How can a small helical protein grip a surface of loops and strand segments, where aromatic rings and a methionine lie among serines, threonines and glutamines? It must cover the nonpolar groups while replacing the hydrogen bonds that the polar ones make with water. This is the problem posed by a site on the acyl-coenzyme A thioesterase THEM4 from Gammaproteobacteria.

Target sequence: MQQQRAIQDQIPNNHCYGCGTENELGLQIKSYWQSESQASCMFTPSHYHCAGPTHFLNGGIISTIIDCHCVCMAIAKGYQMQGQEVGVGEPVWFATGSLNVSFLKPVWLTQSVHLTANIVEASAKKIVVECELHSQGEICCKAEVVAVKVPNEWFG

The starting minibinder, 94 residues long: QSEYFYMEFKALKYMYENLQYLREGIEADEPGYYEQGLLTAESADSYLKEFKKYIKKELKDDSEEEKEFKELYKKAKKELKKVKKVLKEKKEEQ

Computed backbone of the complex, before any changes:
Amino acid sequence: MQQQRAIQDQIPNNHCYGCGTENELGLQIKSYWQSESQASCMFTPSHYHCAGPTHFLNGGIISTIIDCHCVCMAIAKGYQMQGQEVGVGEPVWFATGSLNVSFLKPVWLTQSVHLTANIVEASAKKIVVECELHSQGEICCKAEVVAVKVPNEWFG
Amino acid sequence: QSEYFYMEFKALKYMYENLQYLREGIEADEPGYYEQGLLTAESADSYLKEFKKYIKKELKDDSEEEKEFKELYKKAKKELKKVKKVLKEKKEEQ
Repeated sequence: MQQQRAIQDQIPNNHCYGCGTENELGLQIKSYWQSESQASCMFTPSHYHCAGPTHFLNGGIISTIIDCHCVCMAIAKGYQMQGQEVGVGEPVWFATGSLNVSFLKPVWLTQSVHLTANIVEASAKKIVVECELHSQGEICCKAEVVAVKVPNEWFG
Repeated sequence: QSEYFYMEFKALKYMYENLQYLREGIEADEPGYYEQGLLTAESADSYLKEFKKYIKKELKDDSEEEKEFKELYKKAKKELKKVKKVLKEKKEEQ
């Protein structure tokens, strides 16, 4: 019954490889709020997203989906903090300031991965998001992303 | 060899289990599951082709490994059909 729009579907003019709805060759991840500060994303790897050992998901793809999930959460939070609906009015953009990923267990390529992330700090210029990646109910990666506000002039 | 067989078998098992999990989420209208279902079905079709090649090229005819792998392959293929059916039903409800 309840159908929530993905965060990425609300952000206009996004061409990011990981999350941009305007990038048909990208991963086009979709993130959904679970609460005011928590969002989730499910990603289904394709066979060509493999690591050197071909049964496992590439660490760079893992890093990309974590980064974009968290930064999209920060963008949405930035709109909220300005009293705007996501994607409405003056654009709000954040970019990755830092991305720290701990790879704890290999992630099988033939399993969907589940990201759960929490905003743990928010200000006008900096939003800190903690993320876990799960596969088969087990934590496989933990991460921290620091998103920083960037000038709209970067986007034309 | 036997370690590589284990890895292939496990990959197939995980694909099968993932298809079951996804079908249940689609049936329950969990957020995002329909969209992921479409992608997963495409990936699973592609992977089943690779598993079929593996069976043909790498497993000895009538070996225990071949029998076990084929049994799981058939279960995964059947589960993919169930996922595709549920996806079609959800599309028609729109």

All structures and outcomes here are computed, and statements about binding describe the predicted interface, untested by experiment.

Initially, binder helix 1 runs past target His55 and along the stretch from Trp108 to His114. Helix 2 meets target Tyr32 and the stretch from Met42 to His47. Mutations are always in the binder, and each design is made from and compared with the incumbent, the best design so far.

What does Met15Leu, in helix 1, do to the starting design?

Prediction: The modelled interface is about as good as before, and the start remains the incumbent. Leucine rests against target Thr110 as methionine does, suggesting that either nonpolar side chain can cover this threonine.

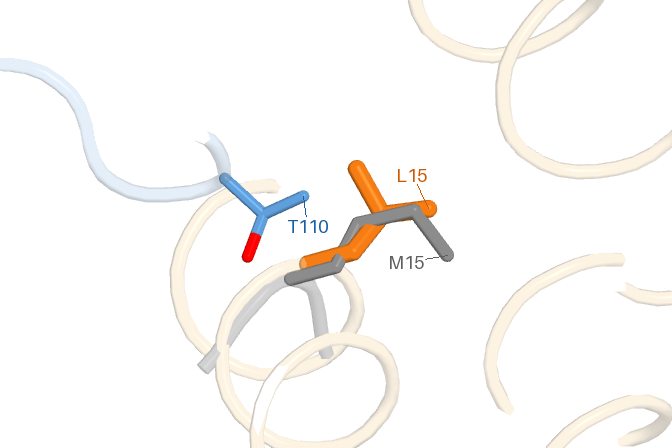
Met15Leu beside target Thr110, with the old side chain gray, the new one orange and target residues blue. Only one of the repeated predictions is pictured each time, with dashes for its possible hydrogen bonds; only those that persist from model to model count as bonds in the text.

Does Asp29Glu, in the loop between the helices, make a difference?

Prediction: Expected affinity is essentially unchanged, so Asp29 stays. The aspartate only grazes target Gln3, and the longer glutamate finds no lasting partner, leaving little to gain or lose.

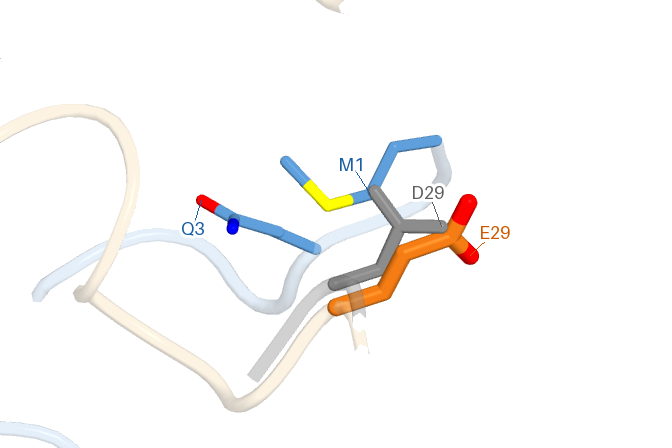
Asp29Glu with target Met1 and Gln3.

How does Ala11His fare in helix 1?

Prediction: This mutation is expected to reduce affinity and is dropped. Binder Ala11 lies against target Trp108, and its backbone hydrogen-bonds to target Thr110. A polar imidazole may suit that spot poorly, but the design cannot be placed reliably on the target, so the cause is uncertain.

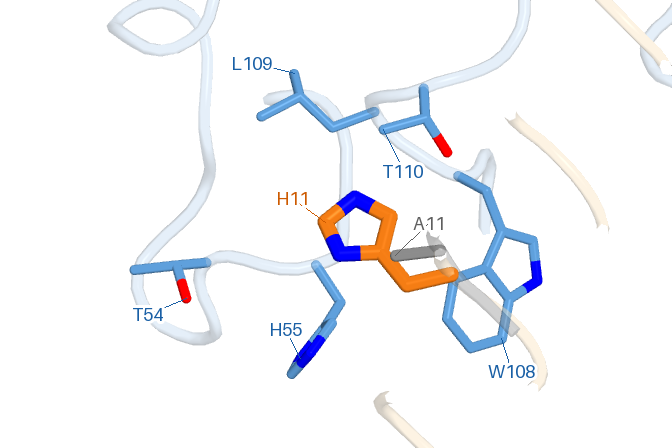
Ala11His among target Thr54, His55, Trp108, Leu109 and Thr110.

What follows from combining Met7Leu and Met15Gln in helix 1 with Gln36Asn in helix 2?

Prediction: The modelled interface deteriorates sharply, and the incumbent stands. Binder Met7 normally touches target His55, Phe56 and Trp108, and binder Met15 covers target Thr110. Binder Gln36 hydrogen-bonds to the target backbone at Met42 and Thr44, and to the Thr44 side chain. The shorter asparagine might fall short of those partners, but with three mutations and no dependable bound structure, none can be singled out.

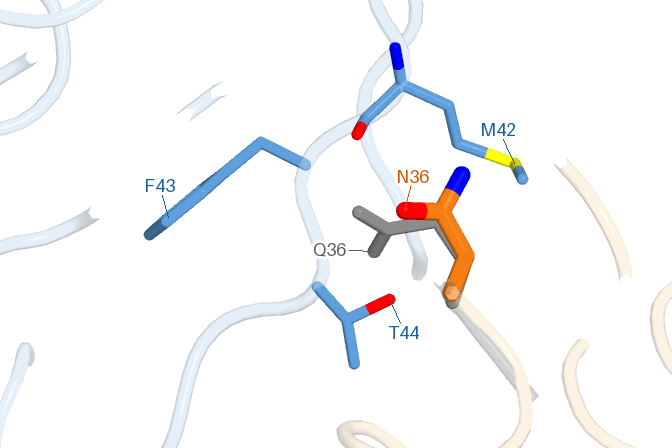
Gln36Asn, laid onto the earlier design's pose, with target Met42, Phe43 and Thr44.

What happens when Glu35Phe exchanges an acid for an aromatic ring in helix 2?

Prediction: Affinity is expected to fall greatly, so Glu35 is retained. The glutamate sits near the like charge of target Asp9, but it also hydrogen-bonds to target Tyr32. Phenylalanine cannot make that bond, which may matter more than relief from repulsion, although its own placement is unresolved.

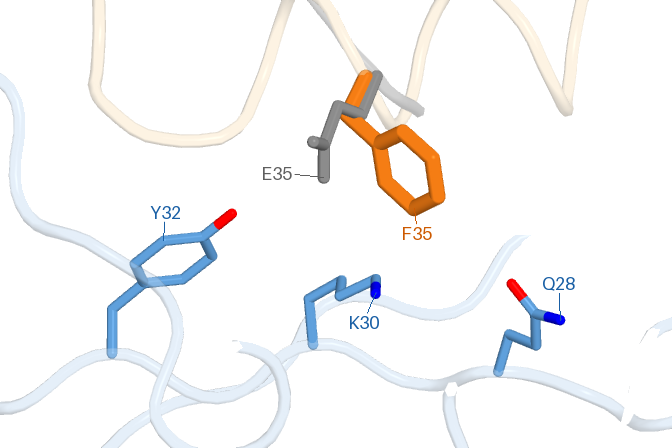
Glu35Phe, superimposed on the earlier design's pose, with target Gln28, Lys30 and Tyr32.

How does Tyr47Leu, farther along helix 2, compare?

Prediction: The modelled interface deteriorates, and the tyrosine stays. Binder Tyr47 spans target His47, Leu109 and Thr110. A smaller aliphatic side chain plausibly cannot bridge these loops, though the model gives no trustworthy arrangement to confirm it.

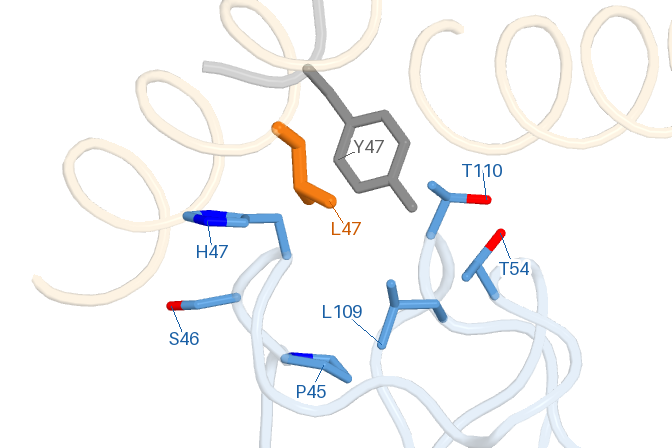
Tyr47Leu with target Pro45, Ser46, His47, Thr54, Leu109 and Thr110.

What is the effect of Ser46Tyr at the neighboring position?

Prediction: It is expected to enhance affinity greatly, and this design becomes the incumbent. Serine scarcely reaches target His47, whereas tyrosine lies against it, probably offering the imidazole a much broader surface. Other helix 2 contacts shift too: binder Leu39 now meets target Thr44, binder Thr40 loses its packing and hydrogen bond there, and binder Ser43 loses its bond to target Ser46.

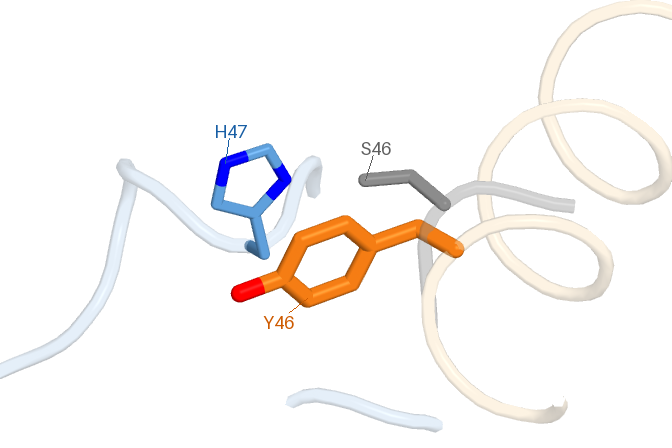
Ser46Tyr beside target His47.

With Tyr46 in place, what does Thr40Ala do in helix 2?

Prediction: The modelled interface improves, and Ala40 is carried forward. In the incumbent, Thr40 only brushes target Thr44 and Ser112; alanine just brushes Thr44. Binder Ser43 gains a hydrogen bond to the backbone of target Pro45. Trimming a β-branched side chain with an idle hydroxyl may let the helix settle, and alanine also favors helical structure.

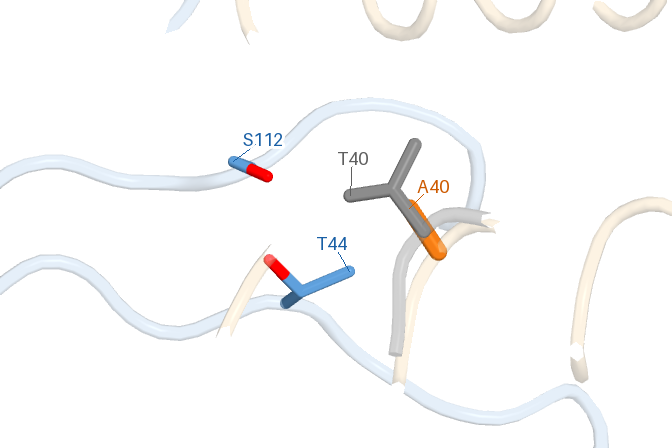
Thr40Ala with target Thr44 and Ser112.

How do Leu22Ile in helix 1, Gly32Asp in the loop and Leu39Lys in helix 2 perform together?

Prediction: The combination is expected to enhance affinity, and all three join the incumbent. Ile22 keeps the contact with target Met42, as Lys39 does with target Thr44. Where glycine hardly meets target Tyr32, Asp32 rests against both that ring and target Lys30, whose charge it complements. Binder Tyr21 gains a hydrogen bond to target His114, while binder Ser43 loses its bond to the target backbone. The added loop contact is a plausible cause, but no design isolates it.

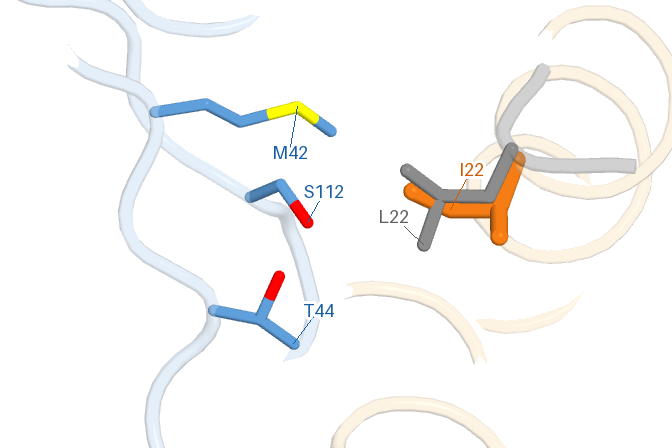
Leu22Ile with target Met42, Thr44 and Ser112.

What results from Met7Gln and Glu8Ile in helix 1, together with Gln36Tyr?

Prediction: A large loss of affinity is expected, and none is kept. Gln7 still touches target Phe56 and Trp108 but hydrogen-bonds to target His55 instead of packing against it; position 8 makes the opposite exchange with that histidine. Tyr36 keeps the backbone bond to target Met42 and touches target Thr44 without bonding to it. Binder Tyr21 loses its hydrogen bond, and binder Ile22 and Lys39 their packing. The changes are too widespread to assign to one mutation.

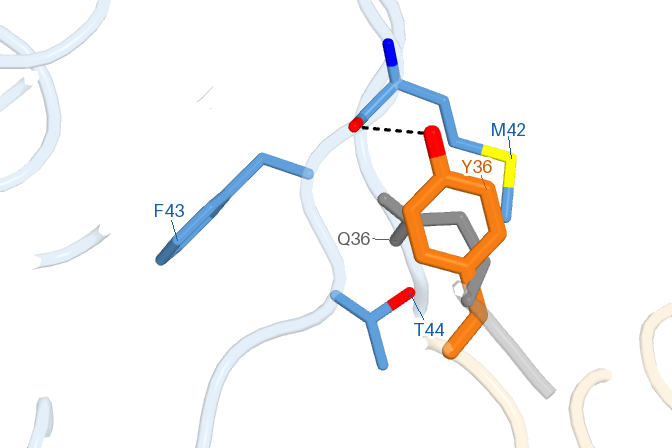
Gln36Tyr with target Met42, Phe43 and Thr44.

What does Asn18His do on its own in helix 1?

Prediction: The modelled interface deteriorates markedly, so Asn18 remains. Both side chains contact target Gln111 and Ser112, but only asparagine hydrogen-bonds to the serine's backbone and side chain. Binder Ile22 also leaves target Met42. The likely lesson is that covering polar groups without satisfying them is costly.

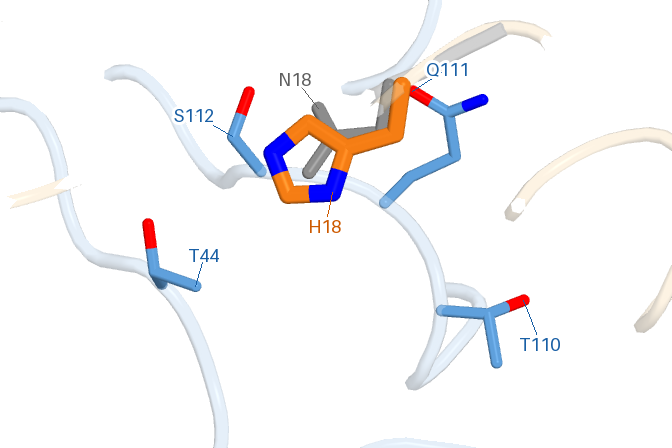
Asn18His with target Thr44, Thr110, Gln111 and Ser112.

How does a design with Ala11Phe, Gln36Tyr and Lys52Glu compare?

Prediction: Expected affinity holds roughly level, and the incumbent is unchanged. Phe11 preserves alanine's contacts and adds packing against target His55, Leu109 and Thr110. Tyr36 again gives up the bonds to target Thr44, while position 52 in helix 2 has no stable contact either way. Binder Ser43 engages target His47, but binder Met7, Ile22 and Lys39 part from target Trp108, Met42 and Thr44, respectively. Gains and losses may cancel. Bulk alone therefore seems not to explain Ala11His, and Gln36Tyr need not bring a large penalty.

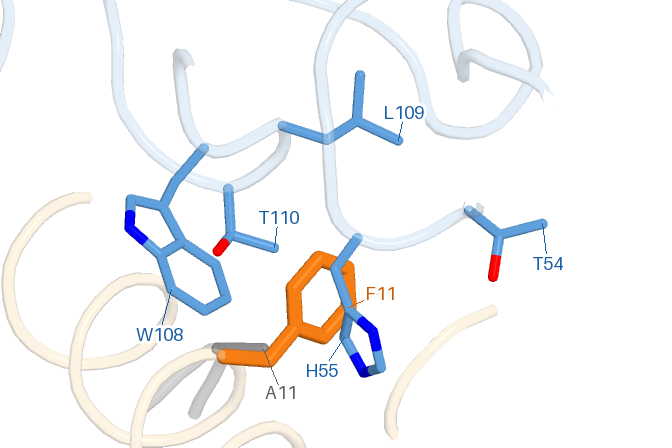
Ala11Phe among target Thr54, His55, Trp108, Leu109 and Thr110.

What comes of Asn18Glu, Asp29Pro and Ala40Thr together?

Prediction: They are expected to reduce affinity substantially and are discarded. Glu18 maintains the hydrogen bonds to target Ser112, Pro29 skims target Gln34, and Thr40, like alanine, scarcely meets target Thr44. Elsewhere, binder Glu30 gains contacts with target Tyr32 and Ser40, and binder Ala11 with target Thr110. However, binder Tyr4 and Glu8 release target His55, and binder Met7 leaves target Phe56. These distant losses may account for the outcome, which contacts at the mutated positions do not explain.

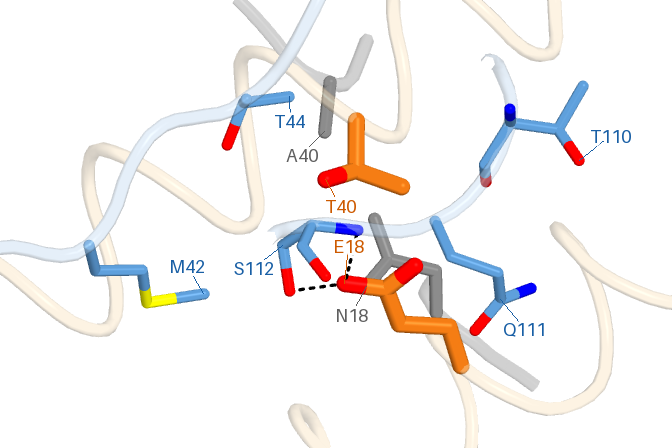
Asn18Glu and Ala40Thr with target Met42, Thr44, Thr110, Gln111 and Ser112.

What changes with Glu8Asp in helix 1?

Prediction: The modelled interface deteriorates severely, and Glu8 is kept. Glutamate hydrogen-bonds to target His55, whereas aspartate, one methylene shorter, lies against target Trp108. Binder Tyr4 and Met7 also lose the histidine, and Met7 loses target Phe56. Since the charge is the same, reach appears to be what holds this end of the helix in place.

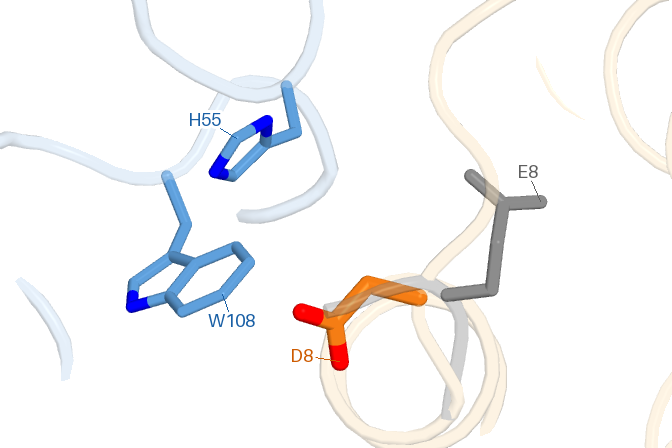
Glu8Asp with target His55 and Trp108.

Does removing a loop charge with Asp29Asn matter?

Prediction: There is no appreciable change in expected affinity, and the incumbent stays. Neither residue engages the target consistently. Binder Ile22 loses its contact with target Met42, which suggests that this contact is dispensable.

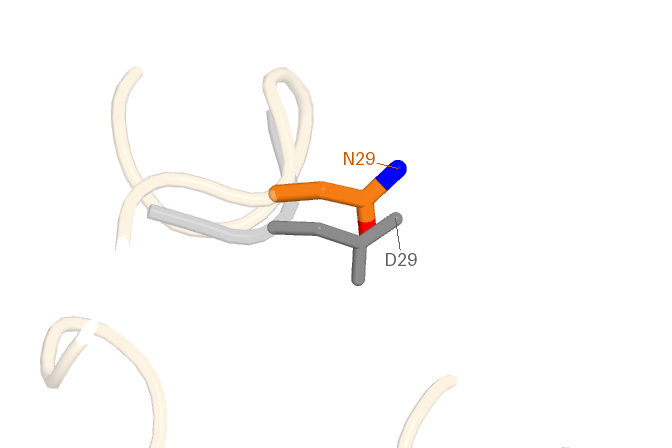
Asp29Asn, with no target residue near enough to draw.

What is the joint effect of Ala11Phe, Asn18Tyr and Tyr46Ser?

Prediction: Predicted affinity drops steeply, and the design is set aside. No reliable bound arrangement emerges, so the explanation is tentative. Binder Ser46 lacks the ring that covers target His47, and binder Tyr18 replaces the amide bonded to target Ser112. Binder Phe11, replacing the alanine beside target Trp108, is tolerated in another combination, but its share here is unknown.

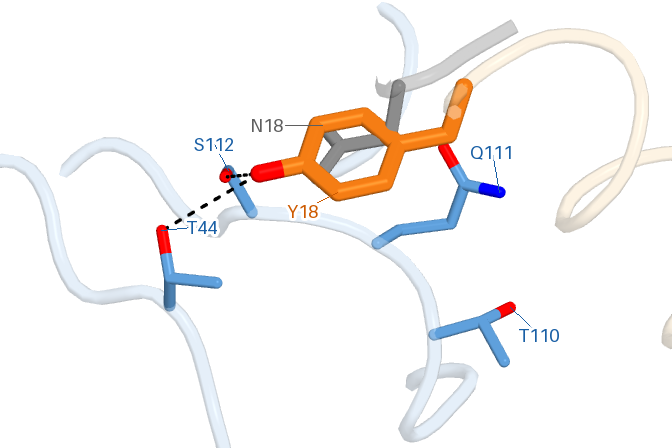
Asn18Tyr with target Thr44, Thr110, Gln111 and Ser112.

The best design overall carries Leu22Ile, Gly32Asp, Leu39Lys, Thr40Ala and Ser46Tyr. Its interface is modelled with confidence and improves greatly on that of the start.

Its sequence: QSEYFYMEFKALKYMYENLQYIREGIEADEPDYYEQGLKAAESADYYLKEFKKYIKKELKDDSEEEKEFKELYKKAKKELKKVKKVLKEKKEEQ

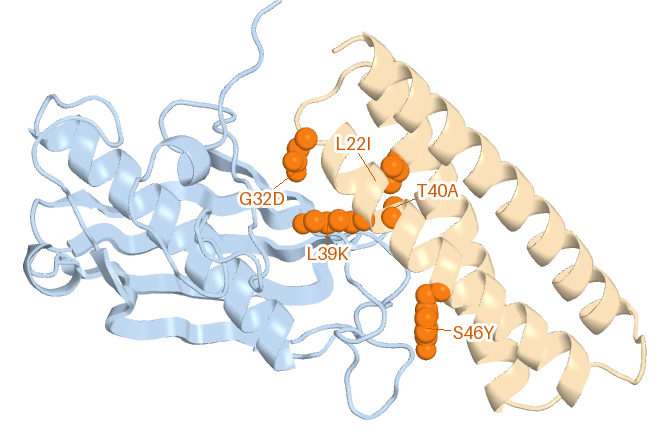
The whole final complex, with the target pale blue, the binder pale orange and side chains that differ from the start as orange spheres.

On binder helix 1, the predictions favor a glutamate at position 8, long enough to reach target His55, with Tyr4, Met7, Ala11 and Tyr14 covering the target's aromatic patch of His55, Phe56 and Trp108. They also favor asparagine at position 18, hydrogen-bonded to target Ser112. On helix 2, they favor tyrosines at 46 and 47 against target His47, and a small alanine at 40. Binder Gln36 supplies hydrogen bonds around target Met42 and Thr44, though its value is never tested alone, and Ile22, Asp32 and Lys39 are supported only as a group.

The predictions disfavor shortening binder Glu8, placing histidine at 11 or 18, replacing Tyr47 with leucine and, at least in the starting design, putting phenylalanine at 35. Conservative changes at 15 and 29 matter little. In the models, this target rewards broad side chains against its rings and polar groups with the length and geometry to meet its hydrogen-bonding partners.